A minibinder for a helical face of C-factor

A surface that mixes greasy and charged side chains sets a binder two tasks: covering the hydrocarbon and accommodating the polar groups around it. This site on C-factor, from the fungal group leotiomyceta, offered methionine, valine and alanine flanked by arginine and glutamate. The binder was a 72-residue, three-helix protein. All structures and binding effects were predicted by computer, not measured.

Target sequence: MPGSTLATKTVLIVGANRGMGLAFAQQYAQRGWVVHGTFRKESRGEAAELLKLDCPTYELDFVDEDSINAASKAFGSQPLDLLINCAAGGNGPDKMEDTTAEELTRNLRVTTVNAVITNISSNAGSISDNDSDGNLSYRVAKAALNMVSVSTARELAPEGIACIALHPGWVKTKMSGFTGHMGPDEAVTRMLKVLDGIGMSKTGRFFHRDGQELAW

Starting binder: SAERERLPREFEQLLREMKAFKERRGLPIPGSFDPPRLLEDMRQSKDLDELRRAVAILRAALEKMEAIAARN

Each mutant was made from the incumbent, the best design so far, and compared with it. All replacements were in the binder.

With E50Q/A60L, binding was predicted to stay about the same. In helix 3, Gln50 kept the hydrogen bonds that Glu50 had made to target Ser137 and its backbone, though it lost contact with Leu136. Leu60, like alanine, touched target Met96. These hydrogen bonds apparently did not require a charge.

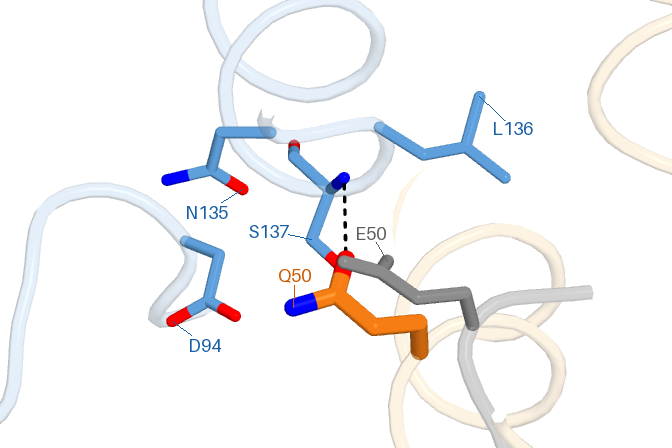
E50Q near target Asn135, Leu136 and Ser137, with the old side chain gray, the new one orange and target residues blue. The close-ups each come from a single predicted structure, whose polar contacts are dashed; the text counts only contacts that most of the models share.

For E50W/A56E, the prediction was a large loss relative to the incumbent. No reliable complex emerged. A bulky indole could hardly reproduce the bonds from Glu50 to target Ser137, though the new charge at position 56, previously without steady contact, may have contributed.

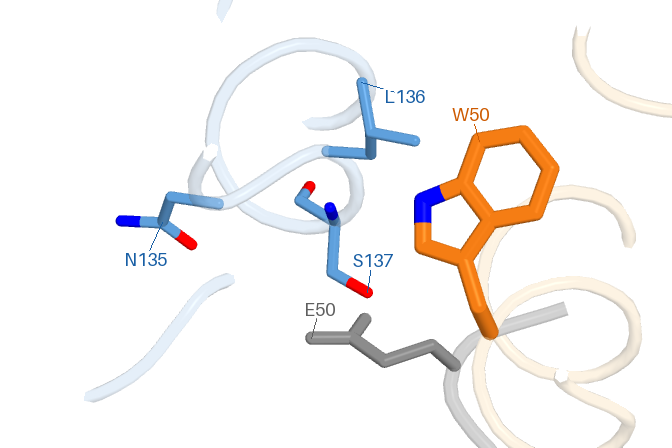
E50W beside target Asn135, Leu136 and Ser137.

The interface of E50D/L51E was predicted to be better, and this mutant became the incumbent. Asp50 touched target Asn135 and hydrogen-bonded to Ser137 and to the backbones of both Leu136 and Ser137. These two begin a helix, where exposed amide groups suit a short carboxylate. Glu51 gave up leucine's faint contact, while binder Ala54 and Leu58 gained packing on target Leu136 and Val140, respectively. Aspartate was the likelier cause, but was not tested alone.

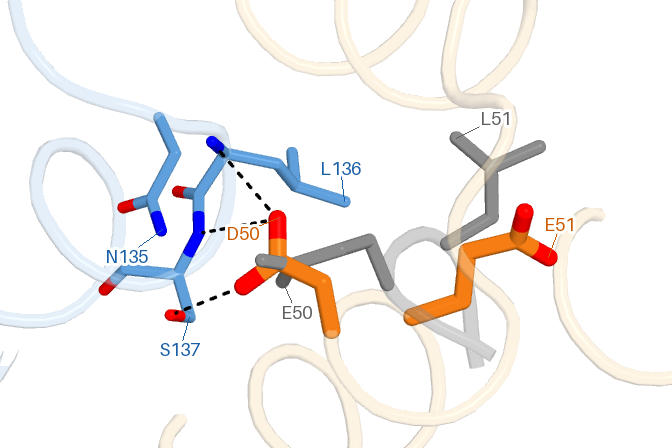
E50D/L51E near target Asn135, Leu136 and Ser137.

Next came A54R/A67E, with a computed verdict of a greatly impaired binder. Ala54 had nestled against target Leu136, Ser137 and Val140, probably leaving no room for arginine, whereas Ala67 had no steady partner. The mutant's placement was uncertain.

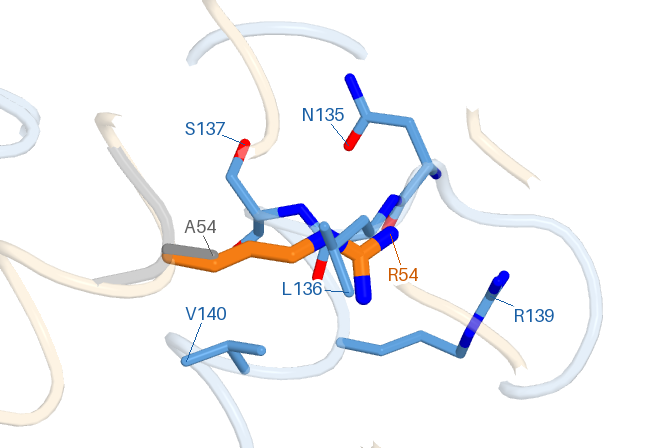
A54R laid onto the earlier pose, near target Leu136, Ser137 and Val140.

When modeled, F33I/A60S appeared to impair binding severely. Phe33, in a binder loop, had rested on target Met147, while Ala60 only grazed Asp94. Losing the ring's broad surface was a plausible cause, but no dependable structure confirmed it.

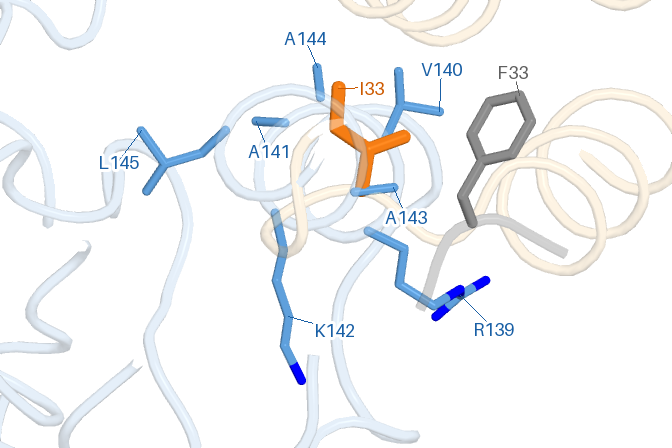
F33I laid onto the earlier pose, near target Val140, Ala143 and Ala144.

With D50Y/M65H, binding would probably be badly compromised. Tyrosine removed the carboxylate that bonded to target Leu136 and Ser137, and histidine put a polar ring where Met65 had covered target Met147 and Val148. Either could explain the lack of a credible complex.

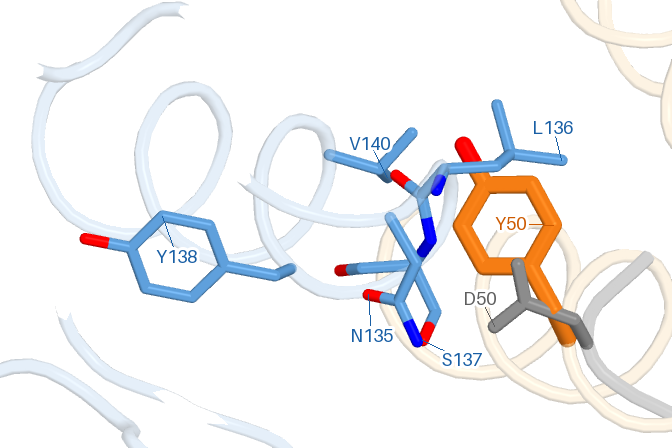
D50Y laid onto the earlier pose, near target Asn135, Leu136 and Ser137.

Predicted binding for F33M/D50L fell far below that of the incumbent. The model could not settle on a placement. Leucine resembles aspartate in shape but cannot accept hydrogen bonds from the target's backbone, and the ring against target Met147 was again missing.

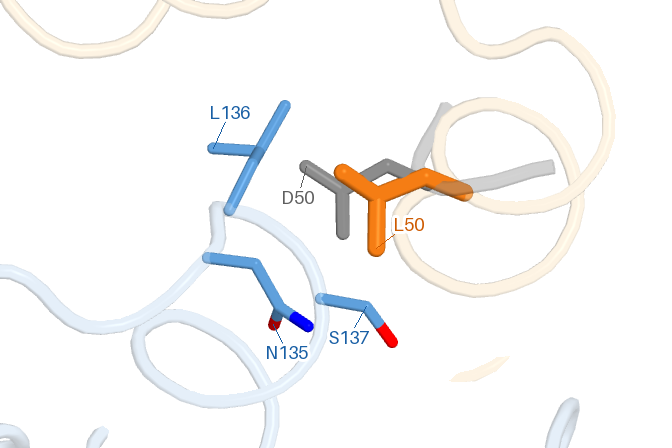
D50L beside target Asn135, Leu136 and Ser137.

The interface of I68L/A69L was likely worse than the incumbent's. Near the end of helix 3, Leu68 kept isoleucine's contacts with target Glu102 and Glu155 and added Ser151, while position 69 still only brushed Glu155. The contacts did not explain the loss.

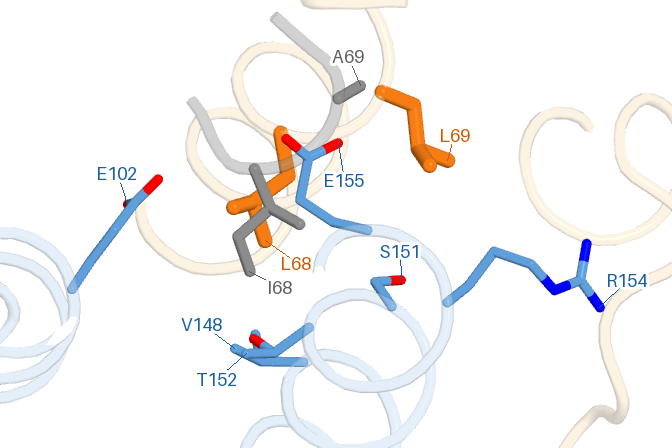
I68L/A69L near target Glu102, Ser151 and Glu155.

F11Y/A61I was judged a much weaker binder in the prediction. Phe11 of helix 1 had packed on target Val140, and Ala61 on target Ala144. A buried hydroxyl or a branched side chain in alanine's space could have disrupted that fit, though no trustworthy pose distinguished them.

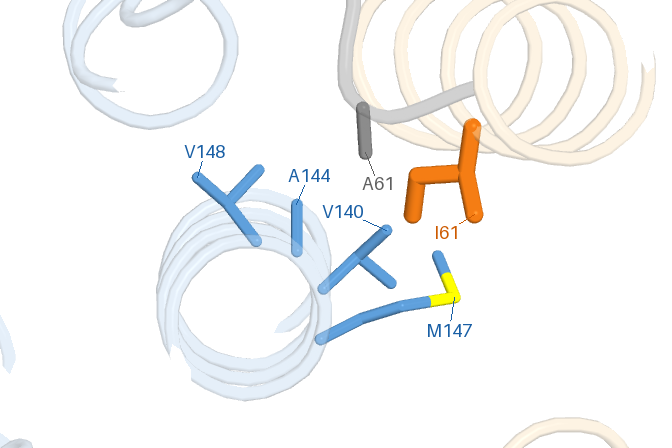
A61I near target Val140, Ala144, Met147 and Val148.

Modeling L27F/D41E appeared to leave binding essentially unaffected. In the loop, Phe27 kept leucine's contact with target Arg154 and added Val150. In helix 2, the longer Glu41 preserved the salt bridge to target Arg139. Both replacements conserved the local chemistry, and the incumbent stayed.

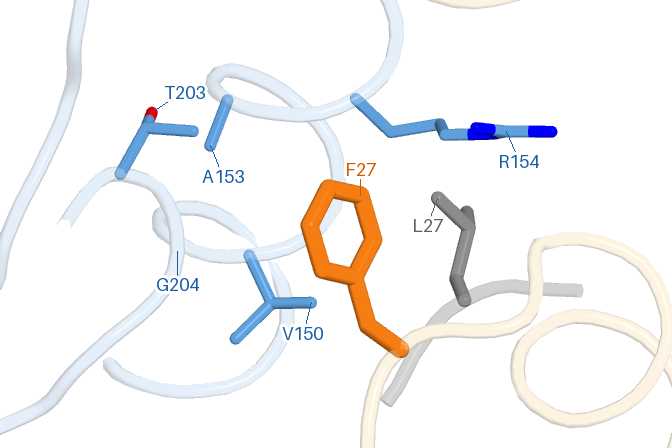
L27F near target Val150 and Arg154, with the old binder laid onto the new pose.

Under D41L/D50I, binding would probably be greatly weakened. Two carboxylates became hydrocarbons, unable either to pair with target Arg139 or to hydrogen-bond to Leu136 and Ser137. No convincing complex formed.

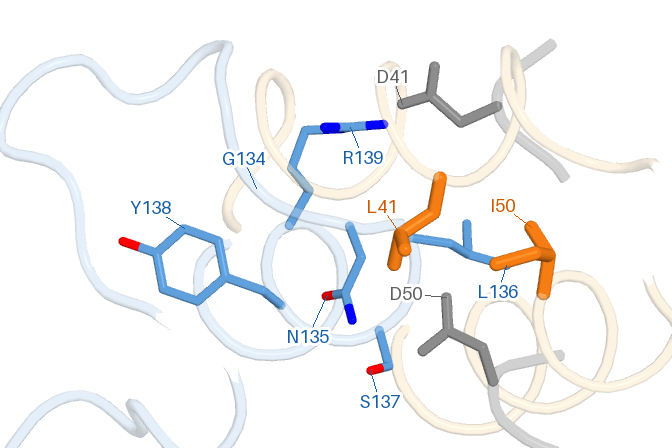
D41L/D50I laid onto the earlier pose, near target Leu136, Ser137 and Arg139.

For F11L/D50T, the computed result was a large loss against the incumbent. The pose was unresolved. Threonine is polar, but its single hydroxyl may have been unable to replace aspartate's network at target Leu136 and Ser137. Leu11 also offered less surface to target Val140.

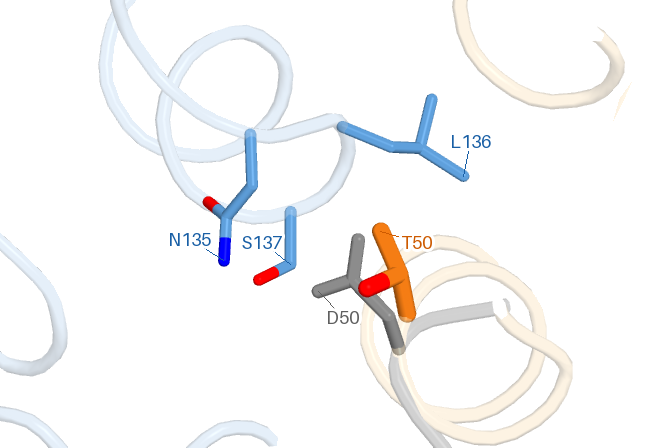
D50T laid onto the earlier pose, near target Asn135, Leu136 and Ser137.

The P28A/R53Q interface was likely about equal to the incumbent's. Ala28 gave up proline's packing on target Val150 and Trp216, while Gln53, like arginine, merely skimmed the target around Ser137. Both positions seemed peripheral, and neither replacement was kept.

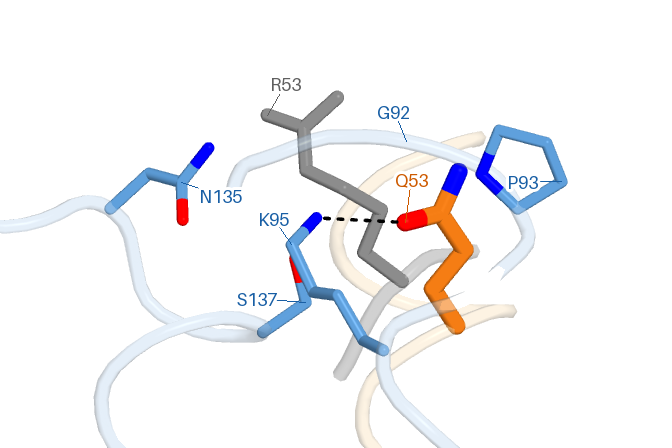
R53Q near target Gly92, Lys95 and Ser137.

K22M/L27I was predicted to be an improved binder and became the incumbent. Met22 in helix 1 retained lysine's contact with target Met147, now without a charge, and reached Ser151. Ile27 added target Val150 and Ser151 to its contact with Arg154. Binder Pro30, Ile68 and Ala69 gained packing on target Val150, Leu156 and Glu155, respectively. Fuller nonpolar coverage probably helped, although the two replacements could not be separated.

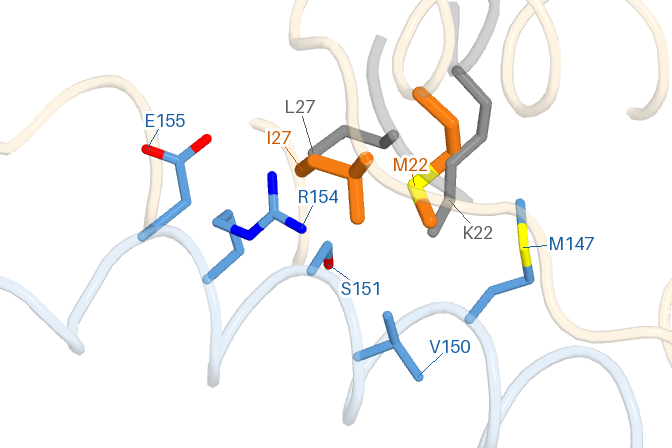
K22M/L27I near target Met147, Val150, Ser151 and Arg154.

In the model, R25V/N72D appeared to impair binding. Val25 lost arginine's salt bridge to target Glu155, making a backbone hydrogen bond to Arg154 instead, and Asp72 brought a like charge near Glu155. Helix 3 gained some packing, but binder Pro30 lost target Asn146 and Val150, and Ser32 lost its bond to Asn146.

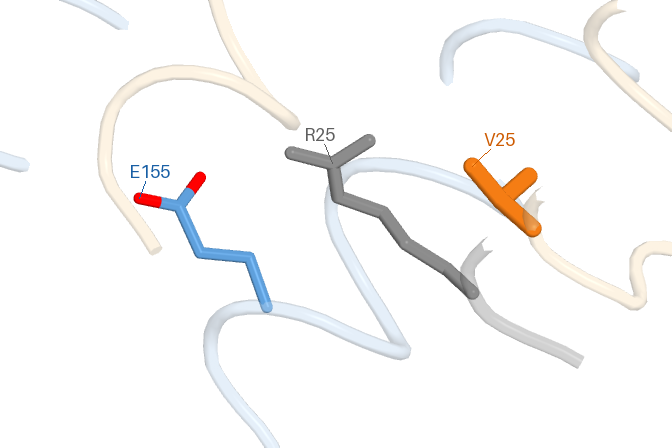
R25V beside target Glu155.

With R25H/I57G, binding would probably be compromised. His25 likewise traded the salt bridge for a backbone bond. Ile57 had covered target Met96, Ser137, Val140 and Ala141, whereas glycine, which also tends to destabilize helices, scarcely reached the surface. The binder shifted, and a new salt bridge from its Lys64 to target Glu102 apparently did not compensate.

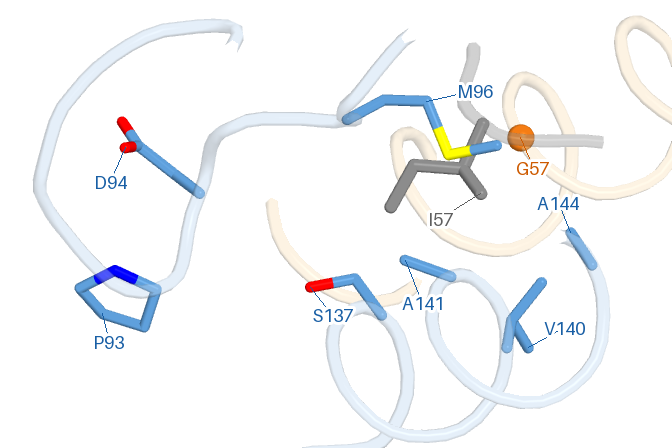
I57G near target Met96, Ser137, Val140 and Ala141.

Predicted binding for S32N/D41E was on a par with the incumbent, which was retained. Asn32 exchanged serine's hydrogen bond to target Asn146 for packing on Ser128, and Glu41 again paired with target Arg139. Binder Gly26 and Pro30 lost contacts with target Arg154 and Val150, respectively, at no evident net cost.

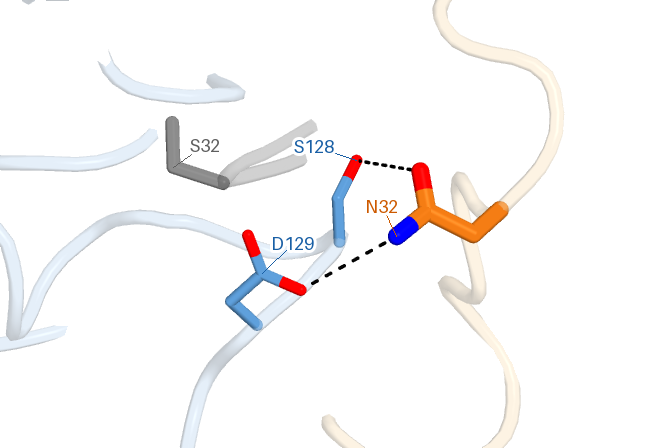
S32N near target Ser128 and Asp129, with the old binder laid onto the new pose.

The best design carried K22M/L27I/E50D/L51E. It had a confidently modeled interface and was predicted to bind far better than the starting binder.

Final binder: SAERERLPREFEQLLREMKAFMERRGIPIPGSFDPPRLLEDMRQSKDLDDERRAVAILRAALEKMEAIAARN

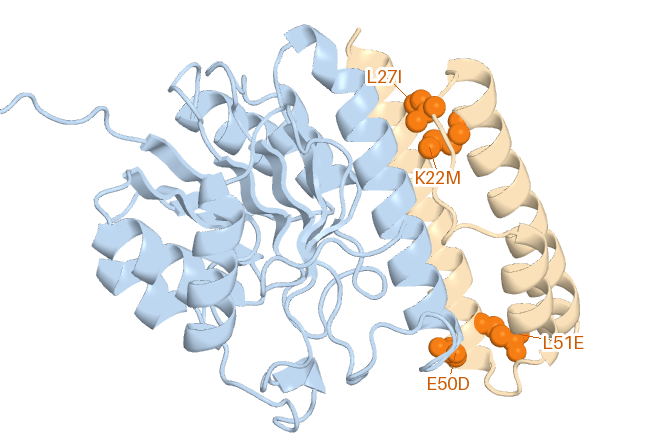
The final complex, with the target pale blue, the binder pale orange and side chains differing from the start as orange spheres.

The predictions favored a hydrogen-bond acceptor at binder position 50, preferably aspartate, facing the start of the target helix at Leu136 and Ser137. Every mutant with an aromatic, aliphatic or threonine residue there fared far worse. They also favored nonpolar cover over target Val140, Met147, Val148 and Val150, supplied by binder Phe11, Met22, Ile27, Phe33, Ile57 and Met65, with small alanines at 54 and 61 and isoleucine at 68. At the margins, they favored either acid at binder position 41 opposite target Arg139, and arginine at 25 opposite target Glu155.

The changes to avoid were bulk at the close-set alanines, loss of the phenyl rings or Ile57, polar groups on the hydrophobic patch and removal of the salt bridges. Because replacements always came in pairs, these preferences for individual positions remained inferences.